# Mutations at the interface of a nanobody with a bacterial acyl carrier protein

Target, a bacterial acyl carrier protein: MKRNAERLRCLAAEREGESICDFARDFDTRQVDTWIVRAVYEQLQYHLADVSPAFPVRASDRLKEDLLLDDDDLDMDIAQEVEQRAGRSLDDTSTNPYFGKVKTVRDLVMFFQSQPK

Starting nanobody (VHH): QWQLVESGGGLVQAGGSLRLSCTASGRTISKDTMGWYRQTAGNEREWVAYIRSTGGANYADSVKGRFTISRDNAKNTVYLQMNSLKPEDTAVYYCAASRVRFVGGFLYREYLSWGQGTPVTVSS

In silico complex, binder last:
């Protein structure tokens, strides 16, 4: 992963004290599987750990523009692990309402929520 | 081109065990998601299990607790240990290599190759 580490460290500092609980509040957990919410949050944190331990991710973060993740980060490390952890199949994504529209962390959560088990 | 070759199928009595192997030649599969699928005559191919490059595994409900997928990257091989076999497990078993792609907001699974299949028959 190639990132502007200083931008990300500044962002993490601005969010000091935020946790997965703050992240989860952006979702209606009666309608969104909490295993998906946790899987997305934790996999993004794992990927950002070399910049800031326990990076405080927000649902509104843009994957590329705010978290500076490239397509390889997203496919090889994050999406594949979330598929496994959340038990949601990526075998056919062409009918997913979020197909071609995944830009933010929220979009990623909602994409997986729309996939079958 | 590169290929996947399944082996280890055969005839077994209900309650028995078999271990399927899938070995790649011409490509190192250590970074790929490897999966097992099965198909009976006249039906669509059914997902059975997959294992990620990092070792995480997932299973279809119908085989959970009975089947175990594993990989040995040094041998460029993935395995399916099938225990407590039932007649309903009778099928041709296929190995597949795939990866998840994220390209410009599109998230999808790309299948890279499929094996030719190894038949498994479970007699009652």
């Amino acid at each position: 992963m190639k990132r502007n580490a200083e931008r990300l460290r500044c962002l993490a500092a601005e969010r000091e004290g935020e946790s997965i609980c703050d992240f989860a509040r952006d979702f209606d957990t009666r309608q969104v599987d909490t295993w998906i919410v946790r899987a997305v949050y934790e996999q993004l944190q794992y990927h950002l750990a070399d910049v800031s331990p326990a990076f405080p991710v927000r649902a509104s973060d843009r994957l590329k523009e705010d978290l500076l993740l490239d397509d390889d980060d997203l496919d090889m490390d994050i999406a594949q692990e979330v598929e496994q952890r959340a038990g949601r199949s990526l075998d056919d994504t062409s009918t997913n309402p979020y197909f071609g529209k995944v830009k933010t962390v929220r979009d990623l959560v909602m994409f997986f929520q729309s996939q079958p088990k | 081109q590169w290929q996947l070759v399944e082996s280890g199928g055969g005839l077994v009595q209900a309650g028995g065990s078999l271990r399927l192997s899938c070995t790649a030649s011409g490509r190192t599969i250590s970074k790929d998601t490897m999966g097992w699928y099965r198909q009976t005559a006249g039906n669509e191919r059914e997902w059975v299990a997959y294992i990620r490059s990092t070792g995480g595994a997932n299973y279809a409900d119908s085989v959970k607790g009975r089947f175990t997928i594993s990989r040995d990257n040094a041998k460029n091989t993935v395995y399916l240990q099938m225990n407590s076999l039932k007649p309903e497990d009778t099928a041709v078993y296929y190995c597949a290599a795939s990866r998840v792609r994220f390209v410009g907001g599109f998230l999808y699974r790309e299948y890279l190759s499929w094996g030719q299949g190894t038949p498994v028959t479970v007699s009652s």

## The site

Residues are numbered sequentially along each chain, without an antibody numbering scheme. The target offers nonpolar side chains (Leu74, Ala79, Leu90, Val102, Phe111), acidic ones (Asp75, Glu83, Asp91) and a loop running through Phe99 to Lys103. The binder's CDR3 covers these, while CDR1 and CDR2 meet the target helix carrying Gln80, Glu81 and Gln84.

Nothing here is measured: all structures and effects on binding are computed predictions.

## CDR3 at the acidic and nonpolar surface

The first variant is R109M. The binder's Arg109 forms salt bridges with target Glu83 and Asp91. Bearing this substitution, the binder is predicted to bind less strongly than the starting design. It cannot be placed reliably on the target, so its new contacts are unknown. Methionine is long and flexible but probably lacks the charge these acids favor.

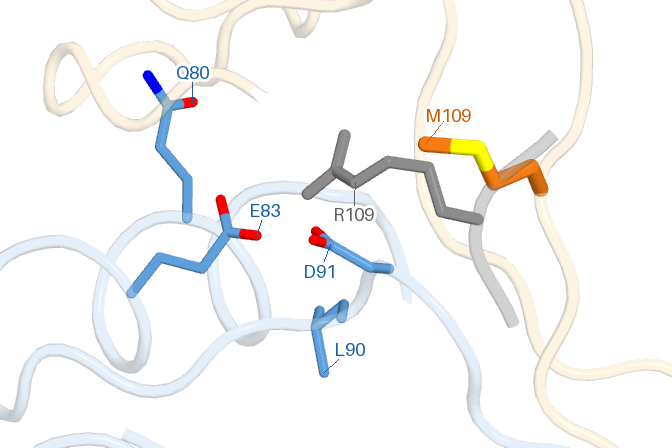
R109M near target Glu83 and Asp91, with the old side chain gray, the new one orange and target residues blue. Here and below, any dashes link polar atoms that lie close in one sampled model; the text goes by what most predictions agree on, which may be fewer bonds.

V100P replaces a binder valine that rests against target Gln80 and Leu90. Following this mutation, the binder is expected to bind about as strongly as before. Proline keeps both contacts and adds target Ala79, suggesting that another compact nonpolar residue can do the same job. The mutation is not kept.

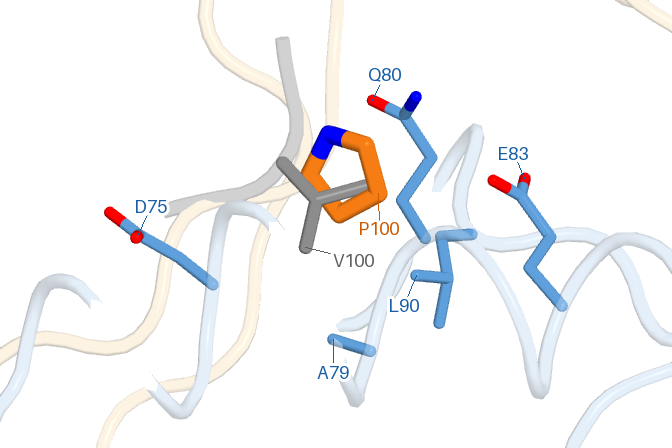
V100P beside target Ala79, Gln80 and Leu90.

F102R changes a binder phenylalanine whose ring lies against target Leu74, Asp75 and Val102, with a backbone hydrogen bond to Asp75. For F102R, predicted binding is lower. No dependable binding geometry emerges. Despite the nearby acid, a charged group is probably a poor partner for the leucine and valine.

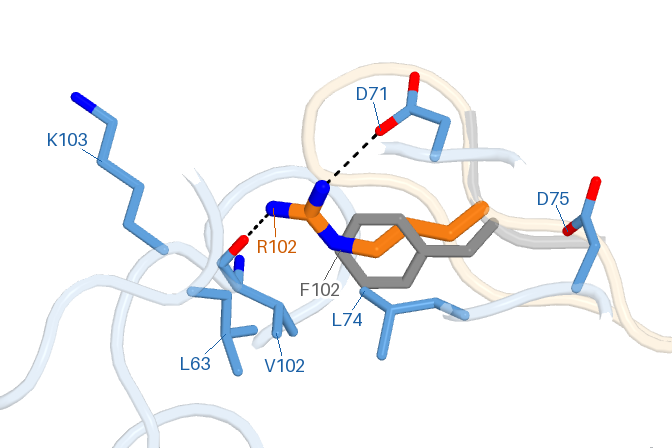
F102R among target Leu74, Asp75 and Val102.

V100T returns to the binder valine next to target Gln80 and Leu90. In the prediction, it seems to hurt binding, and the binder's placement is uncertain. Threonine has nearly the shape of valine, so the likely cost is a hydroxyl in a partly nonpolar setting.

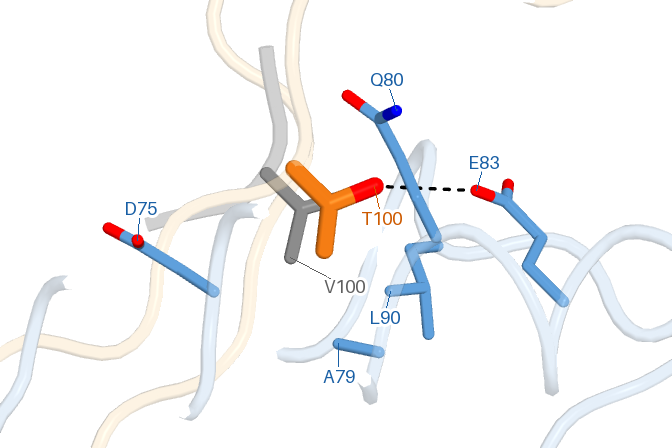
V100T beside target Ala79, Gln80 and Leu90.

V100A/F102L shrinks both the binder valine at target Gln80 and Leu90 and the ring at target Leu74, Asp75 and Val102. With these substitutions, the binder's modelled strength is about unchanged. Ala100 only grazes the target, while Leu102 holds target Leu74 and Val102 without the hydrogen bond to Asp75. Smaller nonpolar residues seem tolerable, perhaps helped by new contacts such as binder Asn58 with target Gln84. The starting design remains the best so far.

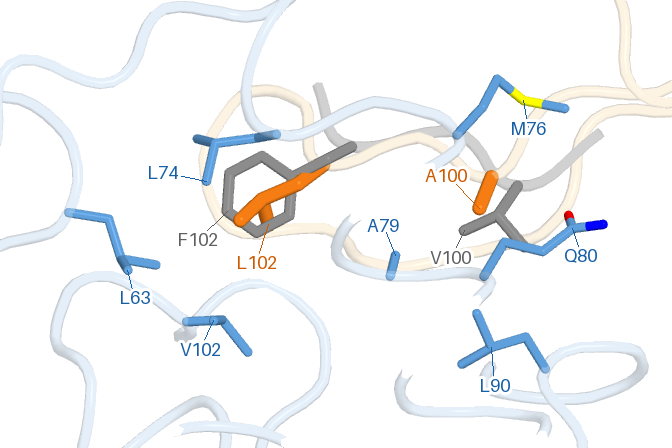
V100A/F102L with target Leu74, Gln80, Leu90 and Val102.

## The target's Gly100 loop and the Gln84 helix

G105R adds a side chain where the binder's glycine makes backbone-to-backbone hydrogen bonds with target Gly100, Lys101 and Val102. Following G105R, the binder is predicted to bind more strongly. Arg105 keeps the bonds to Lys101 and Val102 and lies along target Lys101 to Lys103, while binder Gly104 gains a backbone hydrogen bond to target Lys64. The added contact apparently outweighs the like charge of Lys103. This variant becomes the best design so far.

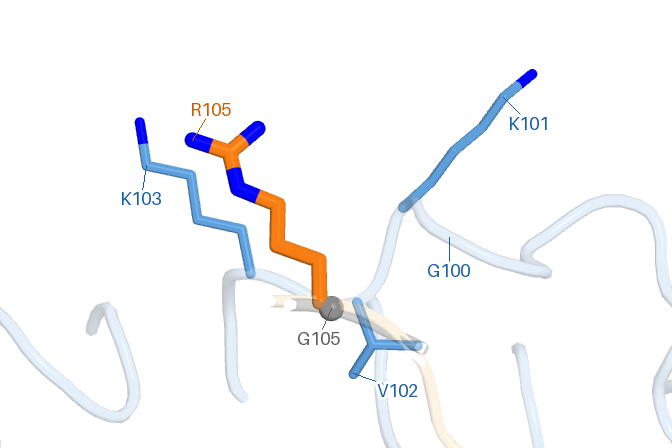
G105R along target Gly100, Lys101, Val102 and Lys103.

T54N alters a CDR2 threonine that starts out hydrogen-bonded to target Glu81 but, in the G105R design, only brushes target Gln84. For T54N, computed binding is essentially steady. Asparagine makes equally slight contact, which probably explains why the swap matters little. Thr54 stays.

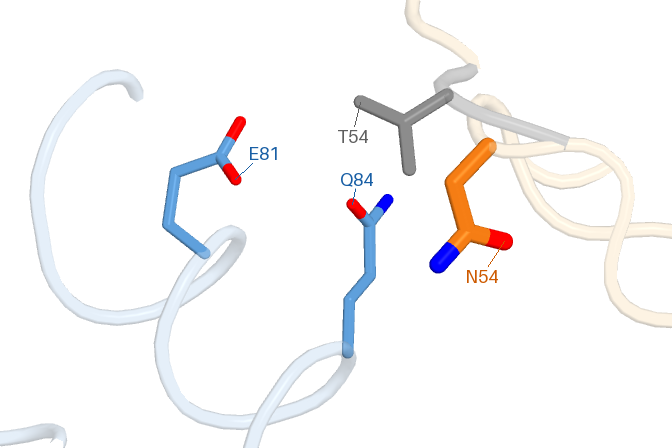
T54N near target Glu81 and Gln84.

R52S/G104Q shortens the binder arginine that leans on target Gln84 and replaces the glycine bonded to target Lys64. The pair seems to hurt predicted binding. The complex is too uncertain to yield contacts, and this variant alone cannot show which mutation is responsible.

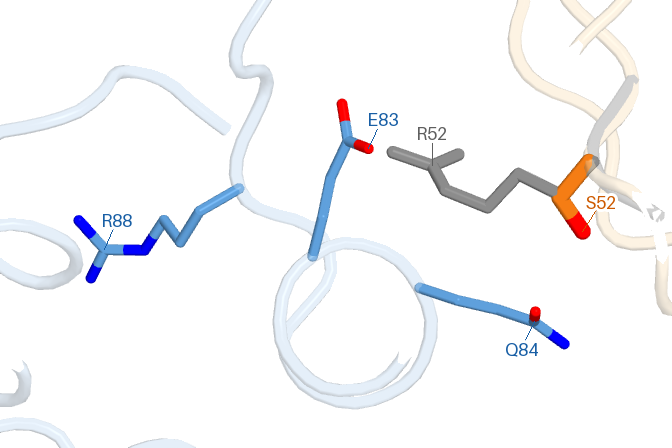
R52S laid onto the earlier design's pose, near target Glu83, Gln84 and Arg88.

G104Q is next made alone, at the same binder glycine facing target Lys64. Bearing this substitution, the binder is predicted to bind far less strongly than the best design so far, and it has no reliable placement. The loop may need glycine's small size or its unusual backbone angles. G104Q could therefore account for the preceding loss, leaving the effect of R52S unsettled.

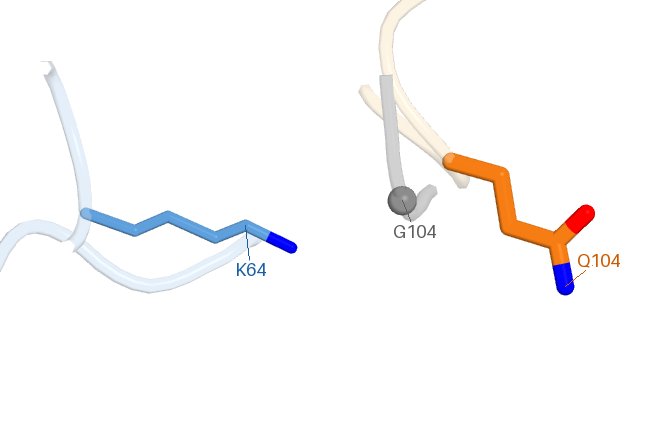
G104Q beside target Lys64.

## CDR2 and CDR3 across the target's helices

R52Y/F102Y introduces two tyrosines. In the best design so far, binder Arg52 contacts target Gln84, and binder Phe102 contacts target Leu63, Lys64, Leu74, Asp75 and Val102. Following these mutations, the binder is modelled as binding more strongly.

Tyr52 spreads over target Gln80, Glu83 and Gln84 and hydrogen-bonds to Glu83. Tyr102 sits against target Lys64, Asp71, Leu74 and Val102 and hydrogen-bonds to the backbone of that valine. Target Asp91 trades its salt bridge with binder Arg109 for hydrogen bonds with binder Tyr111, and the binder's Gly104 loses its bond to target Lys64. A ring with a polar tip plausibly suits both mixed surfaces, though neither mutation can be credited alone. Both are carried forward with G105R.

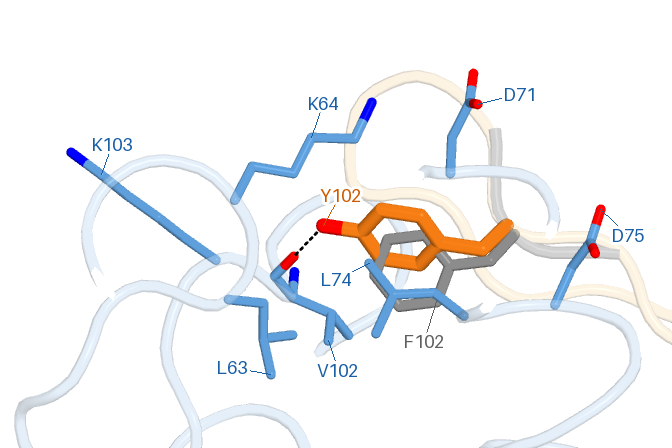
F102Y among target Lys64, Asp71, Leu74 and Val102.

L107E puts an acid in place of the binder leucine that nestles against target Ala79 and Phe111 and makes a backbone hydrogen bond to target Thr93. For L107E, predicted binding is far lower. No trustworthy arrangement of the complex results. Burying a carboxylate among nonpolar side chains is the likely problem, since little there can replace its interactions with water.

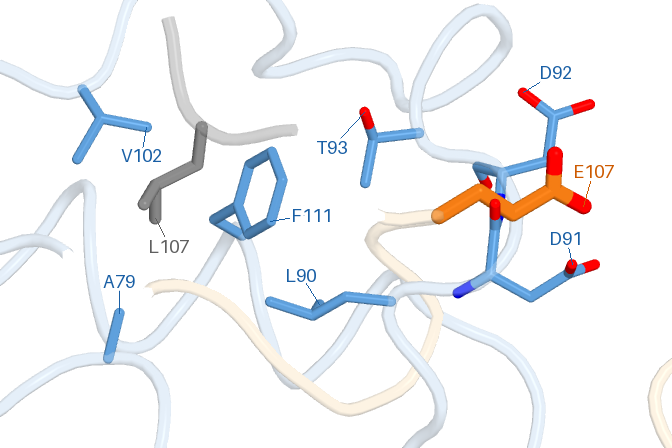
L107E laid onto the earlier design's pose, near target Ala79, Leu90, Thr93 and Phe111.

Y102R/F106I removes two binder rings: Tyr102, at target Lys64, Asp71, Leu74 and Val102, and Phe106, at target Phe99 and Gly100. As modelled, the pair seems to hurt binding. Arg102 touches target Leu63 and Leu74 and bonds to the backbone of target Leu69 and Asp70, while Ile106 retains only Phe99. Binder Arg101 also loses its salt bridge to target Asp75. Lost aromatic contact may be the cost, but the two effects cannot be separated.

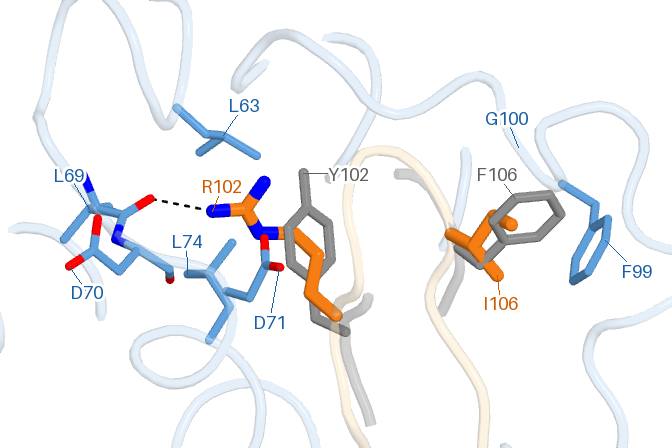
Y102R/F106I with target Leu63, Leu69, Asp70, Leu74, Phe99 and Gly100.

## Around target Gln80, Glu83 and Lys103

R109E reverses the charge of the binder arginine, whose salt bridge is now with target Glu83 alone. Bearing R109E, the binder is expected to bind far less strongly. Its position on the target is unresolved, but repulsion from target Glu83 and Asp91 is a reasonable inference.

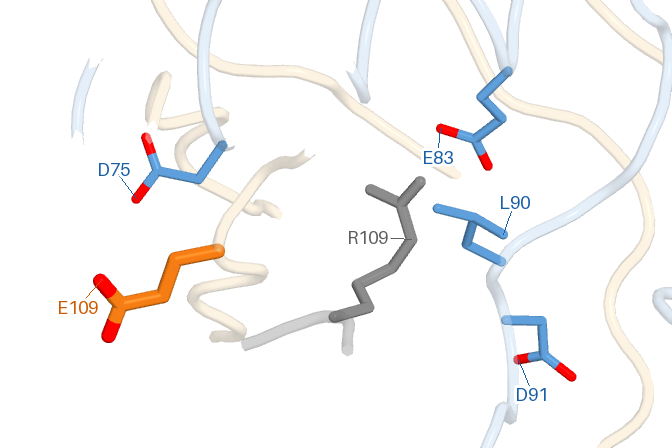
R109E laid onto the earlier design's pose, near target Asp75, Glu83 and Asp91.

G56L/R105I changes a CDR2 glycine that skims target Gln84 and the CDR3 arginine lying along target Lys101 to Lys103. Following these mutations, the binder is predicted to bind more weakly. Leu56 now rests on Gln84, and Ile105 keeps the backbone bonds while touching target Gly100, Val102 and Lys103. These contacts do not explain the loss, and neither mutation is tested alone.

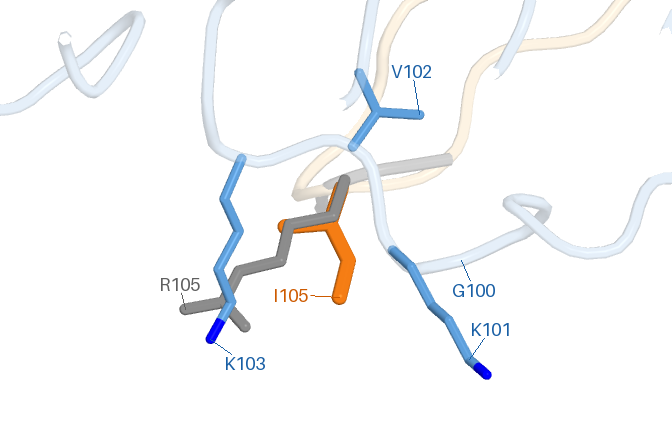
R105I along target Gly100, Lys101, Val102 and Lys103.

R109L swaps the binder arginine paired with target Glu83 for a branched nonpolar residue. For R109L, computed binding is far lower, with no well-defined complex. Methionine, glutamate and leucine all fall short of arginine here, which points to its positive charge as the important feature.

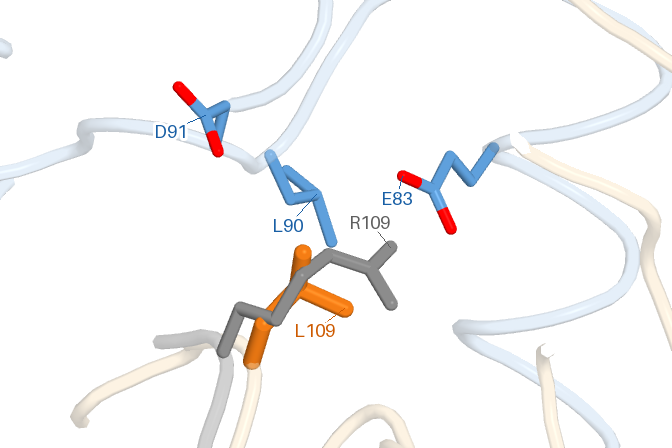
R109L near target Glu83, Leu90 and Asp91.

S53N lengthens a CDR2 serine that scarcely reaches target Gln80. It seems to help predicted binding. Asn53 hydrogen-bonds to Gln80, probably because its amide extends farther than the serine hydroxyl. Binder Tyr102 also gains a backbone bond to target Asp75 and binder Leu107 meets target Leu90, while binder Tyr111 keeps only its bond to the backbone of target Asp91. The mutation is kept.

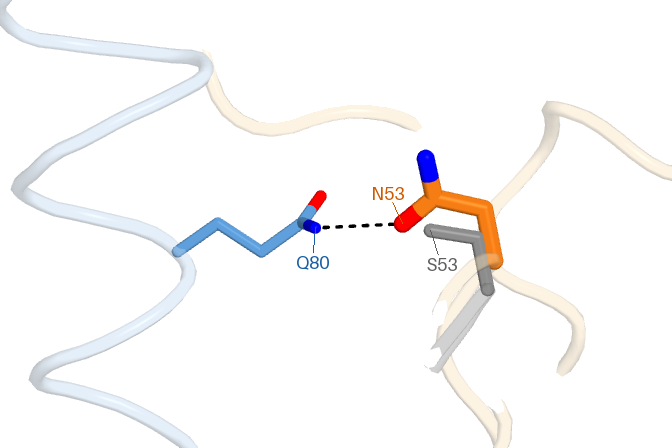
S53N beside target Gln80.

## The whole interface

The best design overall is R52Y/S53N/F102Y/G105R. It is predicted to bind far better than the starting design, with moderate confidence in the modelled interface.

Final sequence: QWQLVESGGGLVQAGGSLRLSCTASGRTISKDTMGWYRQTAGNEREWVAYIYNTGGANYADSVKGRFTISRDNAKNTVYLQMNSLKPEDTAVYYCAASRVRYVGRFLYREYLSWGQGTPVTVSS

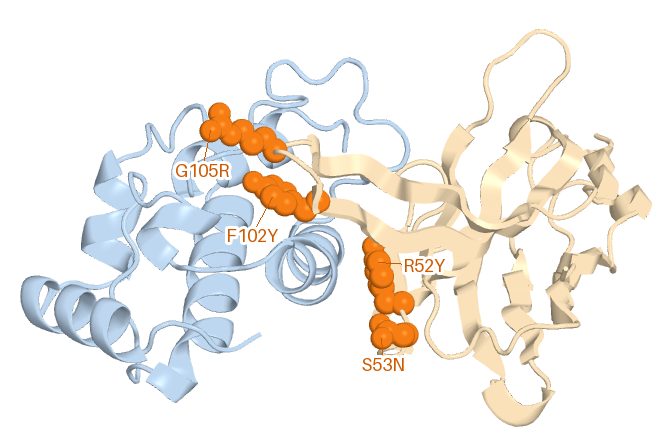
The final complex, with the target pale blue, the binder pale orange and the side chains that differ from the start as orange spheres.

The predictions favor a CDR3 that matches both the acidic and the nonpolar parts of the site. Binder Arg109 pairs with target Glu83, and binder Leu107 fits against target Ala79, Leu90 and Phe111. Binder position 100 accepts compact nonpolar residues. Position 102 suits a ring or a nonpolar side chain, with tyrosine favored when introduced together with Tyr52. Along the target's Lys101 to Lys103 loop, binder Arg105 is preferred, with glycine before it. Binder Arg101 and Phe106 also contact the target, but neither is varied alone.

In CDR2, the predictions favor side chains that hydrogen-bond to the target helix, as Tyr52 does with target Glu83 and Asn53 with target Gln80. They argue most strongly against replacing binder Arg109, putting an acid at 107 or putting glutamine at 104. Threonine at 100 and arginine at 102 are also predicted to weaken binding.